# A nanobody against a Maricaulis STAS/SEC14 protein

A phenylalanine on a helix is the only aromatic residue at the site examined here, on a STAS/SEC14 domain-containing protein from Maricaulis. Strands and loops complete the site. Every structure and binding effect below is computed, and none is measured.

Target (possibly one domain of the protein): MEGVDMRIHGSVLEIRTEGERTHANGSSAANTFESFLLAMDPPGVLFDIRGAHYVFSDLEWQERARSLARMCQGRLMTVVDREDQSEQTRAVLDIHTERGGRGRAFRSRAKALEWMRDMLAQA

Starting nanobody: DVQLVESGGGLVQAGGSLGLSCAASGTLSMVLRTGWYRQAPGKQREMVATSNVFGKTTYADSAKGRFTISRDNAKNTVYLQMNSLKPEDTAVYYCNYLLRAPGFTRKDYWGQGTQVTVSS

Here is the predicted structure of the unmutated complex.
């Protein structure tokens, strides 16, 4: 999958996206991601979007955020973002939290992983 | 490619125990899920127990409380400990590895099966 990388770190499935992300190339990635989630059933997912540049309308991003939150329902979620991505991050995390999920944003991958480790150990 | 070698099957009296093992060898990519399935004569293959990459286990109702799946990741081996065996457990038992494949795809690998026979 171009511009998408997947790694496992402890109990966390880490998804890193890079490059220009359009609505067209995101649909294929979403189907693939959902398939892996069903097979792996991770207790936590980290999205590192710092390398991504989303070319999405507000409506397209809302649709994507709902899709991501649906796929991660029941899982701990973090987003590692840049400051200029805060609106994108909030869209995803607000939906996730509204559906009873736990999630948080970080500027640092290392701090996100540390927080997730602590949260998953408490559960 | 990947080869699965199953062992531990055999004949046992009702109430007895057996331990199955399945060693995976070859070029293993990321293991997404592994498990044990069984097929009795005239029936469809059914899940017995699975373990995902994060250690979550799932058991068929018929296996709960009697069977235990475990993994040794260093040896790429999955085990099924079967206790309190019943004649209804008689079947060919298959191990399964679900691996990540190129292009974000997945591929199932199956063992050749090992016979478990439980006499009354």

Numbering runs sequentially along each chain, with no antibody scheme. Each round mutates the template, the best binder so far, and compares the variant with it. The first template is the starting nanobody, for which no reliable pose is predicted.

## The binder's CDR loops

Round 1. Do F to H at position 54 (CDR2) and F to M at position 104 (CDR3) improve on the template?

Prediction: No, they are a step backward. Two phenyl rings are removed, but neither design has a dependable pose, so contacts cannot say why.

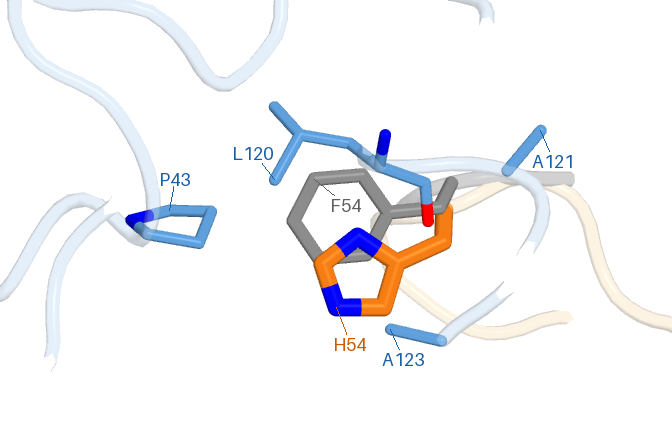
F to H at position 54 near target P43, L120, A121 and A123, with the old binder laid onto the new pose (old side chain gray, new orange, target residues blue). In every panel, a dashed line is a polar contact in that particular model; only those that persist from model to model count as bonds in the text.

Round 2. Are F to D at position 54 and R to S at position 100 (CDR3) worth keeping?

Prediction: No, binding declines. The pair makes the binder more negative, but with the pose still uncertain, the cause is unknown.

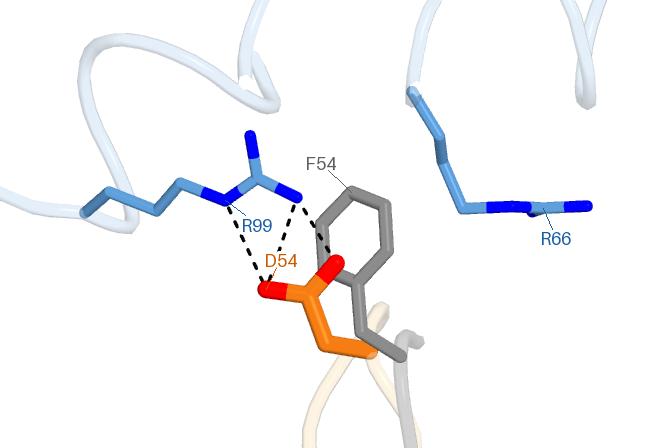
F to D at position 54 near target R66 and R99, with the old binder laid onto the new pose.

Round 3. With R to K at position 33 (CDR1) and R to W at position 100, is binding better, worse or the same?

Prediction: About the same. One mutation preserves a charge and the other adds a large ring, yet no reliable pose emerges.

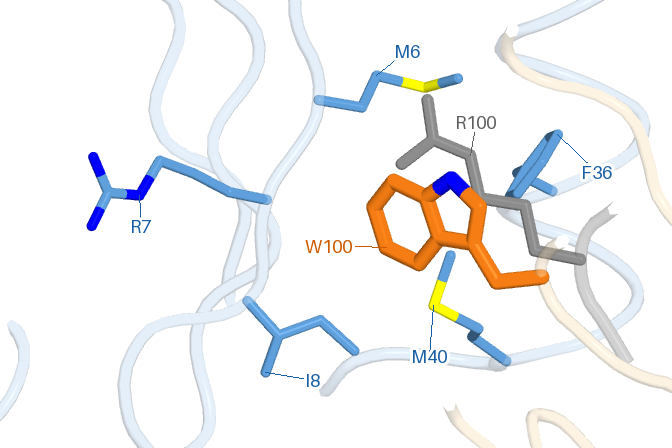
R to W at position 100, with target M6, R7, I8, F36 and M40.

## The target's F36 to M40 stretch and its neighbors

Round 4. Do N to T at position 52 (CDR2) and R to T at position 106 (CDR3) tighten the hold?

Prediction: Seemingly yes, and greatly. A credible pose appears. Binder T52 hydrogen-bonds to the backbone of target M40 and rests against that residue, while binder T106 meets target F36. Threonine offers both a hydroxyl and a methyl, which plausibly suits a polar backbone beside a greasy side chain. Both mutations enter the template and share the credit.

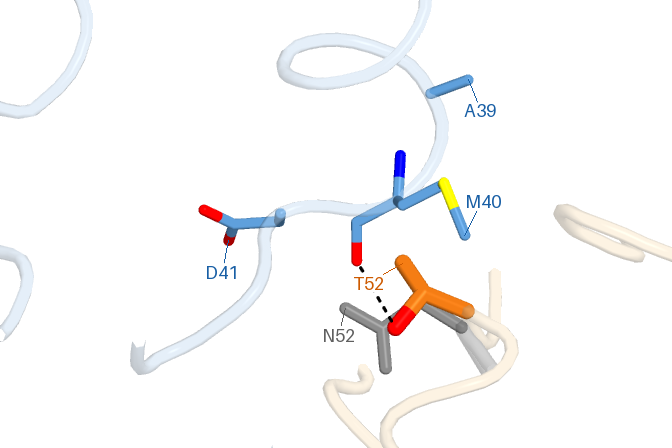
N to T at position 52, with target A39, M40 and D41.

Round 5. How does binding shift with F to Y at position 54 and R to A at position 100?

Prediction: Sharply downward. In the template, binder F54 nestles among target I8, S11, V12, L13, M40, P42 and P43, and binder R100 lies against target M6 and F36. The variant has no trustworthy pose. An added hydroxyl may fit poorly in that largely nonpolar pocket, though the shorter side chain at 100 could contribute.

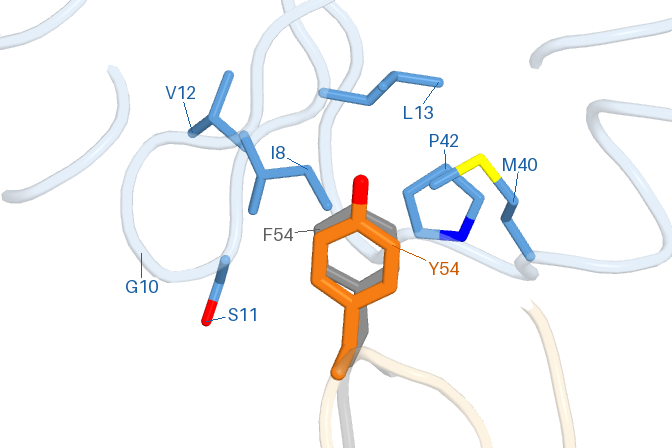
F to Y at position 54, with target I8, S11, L13, M40 and P42.

Round 6. Do T to R at position 105 and T to L at position 106 improve on the template?

Prediction: Yes, they do. Position 105 only grazes target F36 before and after, whereas binder L106 keeps F36 and also reaches target S35. Binder F104 gains target D5, and binder R100 loses target M6. Leucine's broader coverage of the helix is a plausible explanation, though unproven. Both mutations carry forward.

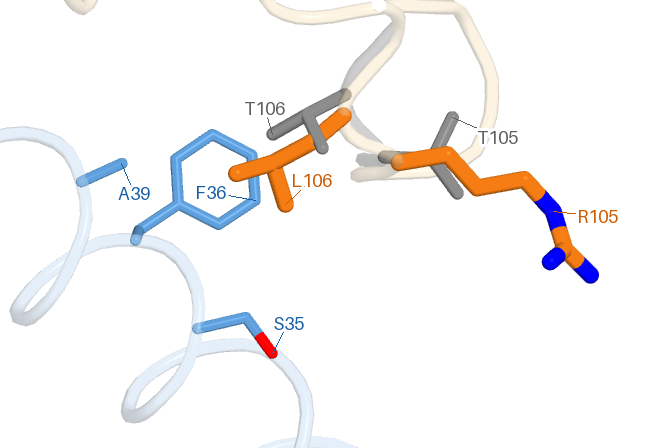
T to L at position 106 and T to R at position 105, with target S35, F36 and A39.

## The target's N-terminal segment and helix face

Round 7. Are T to N at position 52 and F to L at position 104 worth keeping?

Prediction: No, binding declines steeply. Binder N52 keeps the backbone hydrogen bond to target M40 but no longer packs there. Binder F104 covers target M1, V4, D5, M6, T32 and F36, and leucine retains just M1, V4 and M6. Binder L32, V53 and F54 also shed contacts, although L98 gains target A39. The hydrogen bond alone seems insufficient.

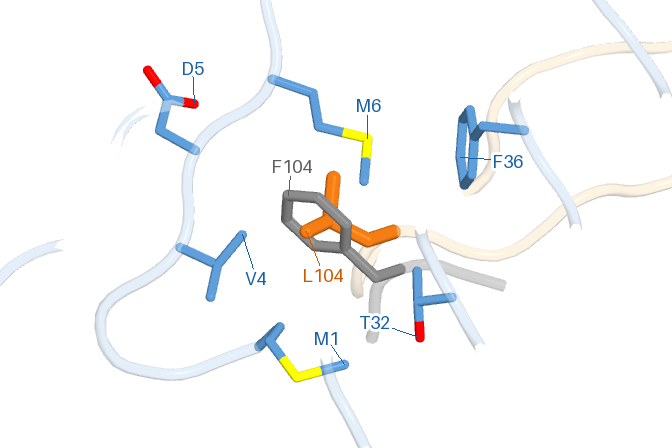
F to L at position 104, with target M1, V4, D5, M6, T32 and F36.

Round 8. With L to F at position 32 (CDR1) and F to Y at position 104, is binding better, worse or the same?

Prediction: Much worse. Binder F32 touches target F36, A39 and M40, just as leucine does. Binder Y104 keeps only target M1 and F36, suggesting that its hydroxyl fits badly near V4 and M6. Crowding at position 32 remains possible too.

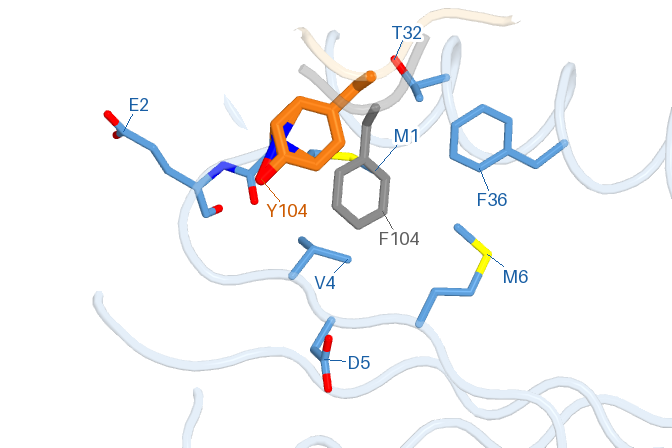
F to Y at position 104, with target M1, V4, M6 and F36.

Round 9. Do R to M at position 100, F to I at position 104 and L to F at position 106 tighten the hold?

Prediction: Seemingly not; the grip loosens greatly. Positions 100 and 106 keep their partners, and binder I104 loses only target T32. Contact with target A39 passes from binder L32 to R33. These small differences do not explain so large a drop.

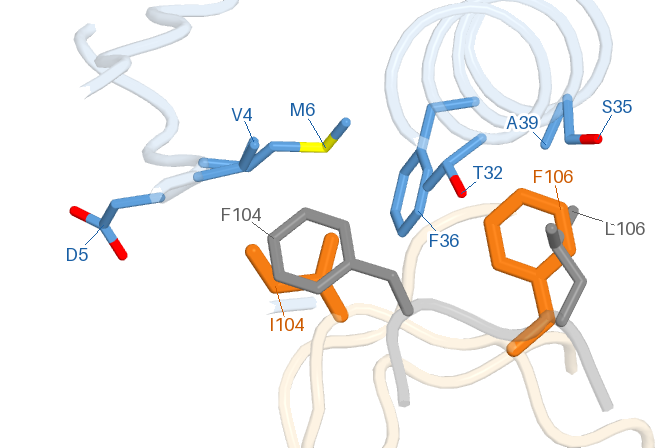
F to I at position 104 and L to F at position 106, with target M6, T32, S35 and F36.

Round 10. How does binding shift with F to S at position 104 and L to N at position 106?

Prediction: Far downward. Binder S104 hydrogen-bonds to the backbone of target M1 but gives up every other partner of the phenylalanine. Binder N106 keeps target F36 and trades packing on S35 for a hydrogen bond. The new bonds probably cannot repay the lost nonpolar burial at 104.

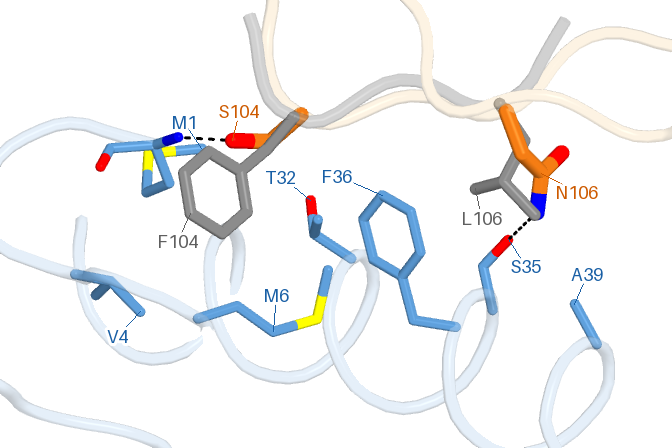
F to S at position 104 and L to N at position 106, with target M1, V4, M6, S35 and F36.

## The pocket between target I8 and P43

Round 11. Do F to V at position 54 and R to F at position 100 improve on the template?

Prediction: No, they are a large step backward. The pose becomes unreliable, leaving no counterpart to binder F54 in its pocket or binder R100 on target F36. Valine may be too short for the pocket, but either mutation could be responsible.

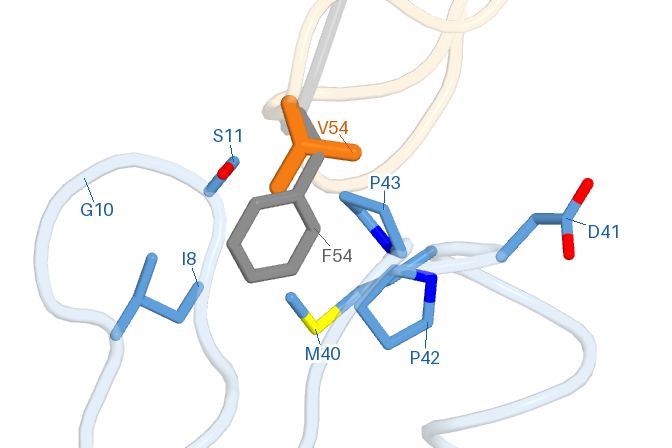
F to V at position 54, with target I8, S11, M40, P42 and P43.

Round 12. Are M to V at position 30 (CDR1) and F to I at position 54 worth keeping?

Prediction: No, binding falls heavily. Binder V30 merely brushes target I8, which methionine lies against. Binder I54 retains only target S11, and binder T52 loses its hydrogen bond. Binder R100 gains target M6, and F104 exchanges target D5 for I15 and A29, without rescuing the variant. The pocket appears to need shape as well as hydrophobicity.

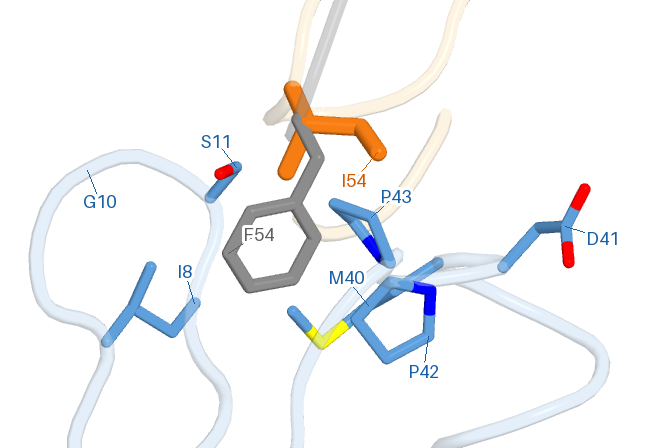
F to I at position 54, with target I8, S11, M40, P42 and P43.

## CDR3 at target S35 and F36

Round 13. With R to S at position 100, F to L at position 104 and L to Q at position 106, is binding better, worse or the same?

Prediction: Better. Binder S100 still touches target F36, and binder L104 keeps all the phenylalanine's partners except target D5. Binder Q106 stays against F36 and replaces packing on target S35 with hydrogen bonds to its side chain and backbone. Glutamine's length may allow both roles. All three mutations carry forward, with no separate credit. Since leucine works here, asparagine at 52 becomes the likelier cause of the drop in round 7.

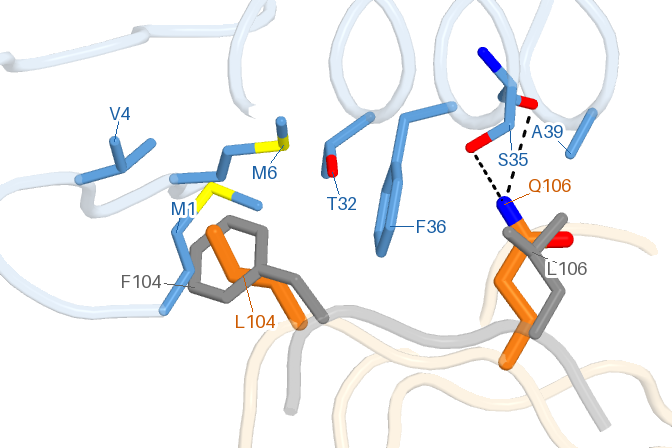
F to L at position 104 and L to Q at position 106, with target V4, M6, T32, S35 and F36.

## CDR2 around target M40

Round 14. Do T to V at position 52, V to T at position 53 and Q to V at position 106 tighten the hold?

Prediction: Seemingly not; it weakens greatly, and no dependable pose remains. Valine side chains cannot make the template's hydrogen bonds to target M40 and S35. Threonine adds polarity where binder V53 meets target I8 and M40. Any of these could matter.

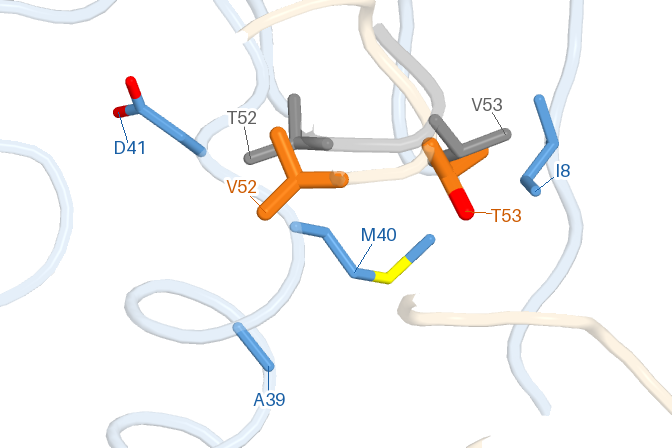
T to V at position 52 and V to T at position 53, with target I8, A39, M40 and D41.

Round 15. How does binding shift with F to Y at position 54 and S to W at position 100?

Prediction: Downward. Binder Y54 keeps target S11, M40, P42 and P43 but loses I8, V12 and L13. Binder W100 adds target M6, R7 and I8 to F36, and binder L98 gains target A39. However, binder V53 loses target I8, and L104 loses target M1 and F36. Tyrosine seems to sit less deeply, and tryptophan may displace its neighbors.

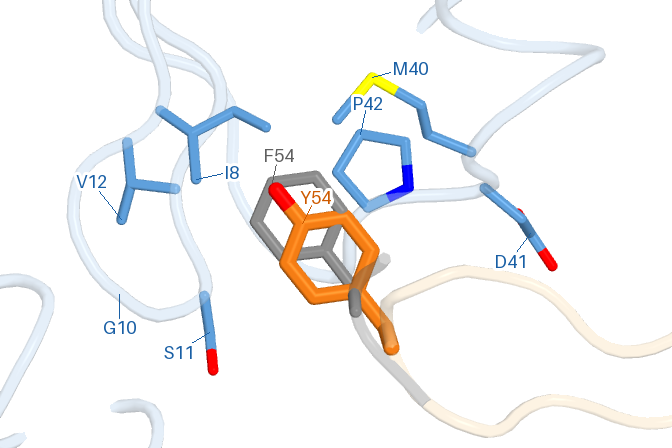
F to Y at position 54, with target I8, S11, V12, M40 and P42.

Round 16. Do L to T at position 32, F to Y at position 54 and Q to A at position 106 improve on the template?

Prediction: No, they are a major step backward, leaving the pose uncertain. Threonine is smaller and more polar than the leucine covering target F36, A39 and M40, and alanine lacks the amide that bonds to target S35. Tyrosine again accompanies a decline, though never alone.

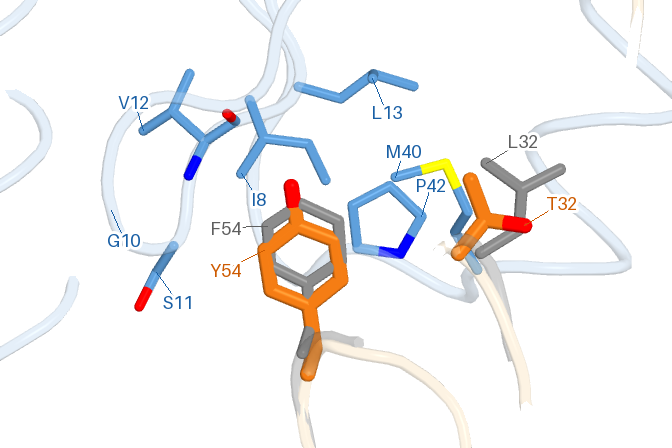
F to Y at position 54 and L to T at position 32, with target I8, S11, L13, M40 and P42.

Round 17. Are T to R at position 52 and F to N at position 54 worth keeping?

Prediction: No, binding drops sharply. Binder R52 lies against target M40 and D41, and the backbone hydrogen bond moves from M40 to A39. Binder N54 bonds to the backbone of target D41 but packs only against P43, while binder K56 stops packing against D41. These polar contacts apparently cannot make up for a vacated pocket.

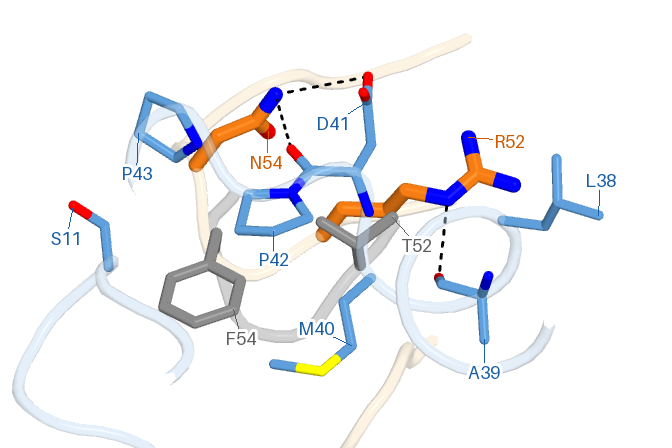
F to N at position 54 and T to R at position 52, with target A39, M40, D41 and P43.

## What the target wants

The best design comes from round 13. It has a confidently modelled interface and is predicted to bind far better than the start, from which it differs by T52, S100, L104, R105 and Q106.

Final nanobody: DVQLVESGGGLVQAGGSLGLSCAASGTLSMVLRTGWYRQAPGKQREMVATSTVFGKTTYADSAKGRFTISRDNAKNTVYLQMNSLKPEDTAVYYCNYLLSAPGLRQKDYWGQGTQVTVSS

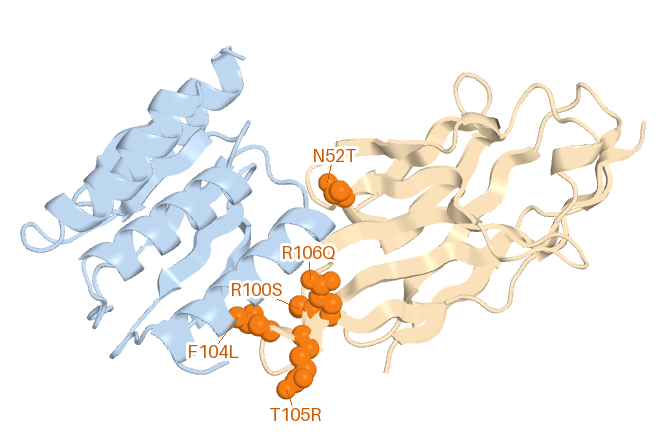
The final complex, with the target pale blue, the binder pale orange and side chains that differ from the start as orange spheres.

Every round combines mutations, so preferences at single positions are inferences. In CDR2, the predictions favor phenylalanine at 54 in the pocket lined by target I8, L13, M40 and the prolines. They also favor threonine at 52, which both packs against target M40 and bonds to its backbone. Binder M30, L32 and V53 supply nonpolar cover around target I8, F36 and M40, and binder K56 forms a salt bridge with target D41.

In CDR3, they favor leucine or phenylalanine at 104, spanning the target's N-terminal segment and F36. At 106 they favor a side chain that reaches both target S35 and F36, with glutamine in the best design. Serine suffices at 100, and 105 contributes little direct contact.

The predictions argue against replacing binder F54, even with tyrosine, against hydroxyl-bearing residues at 104, and against giving up nonpolar burial to gain a hydrogen bond.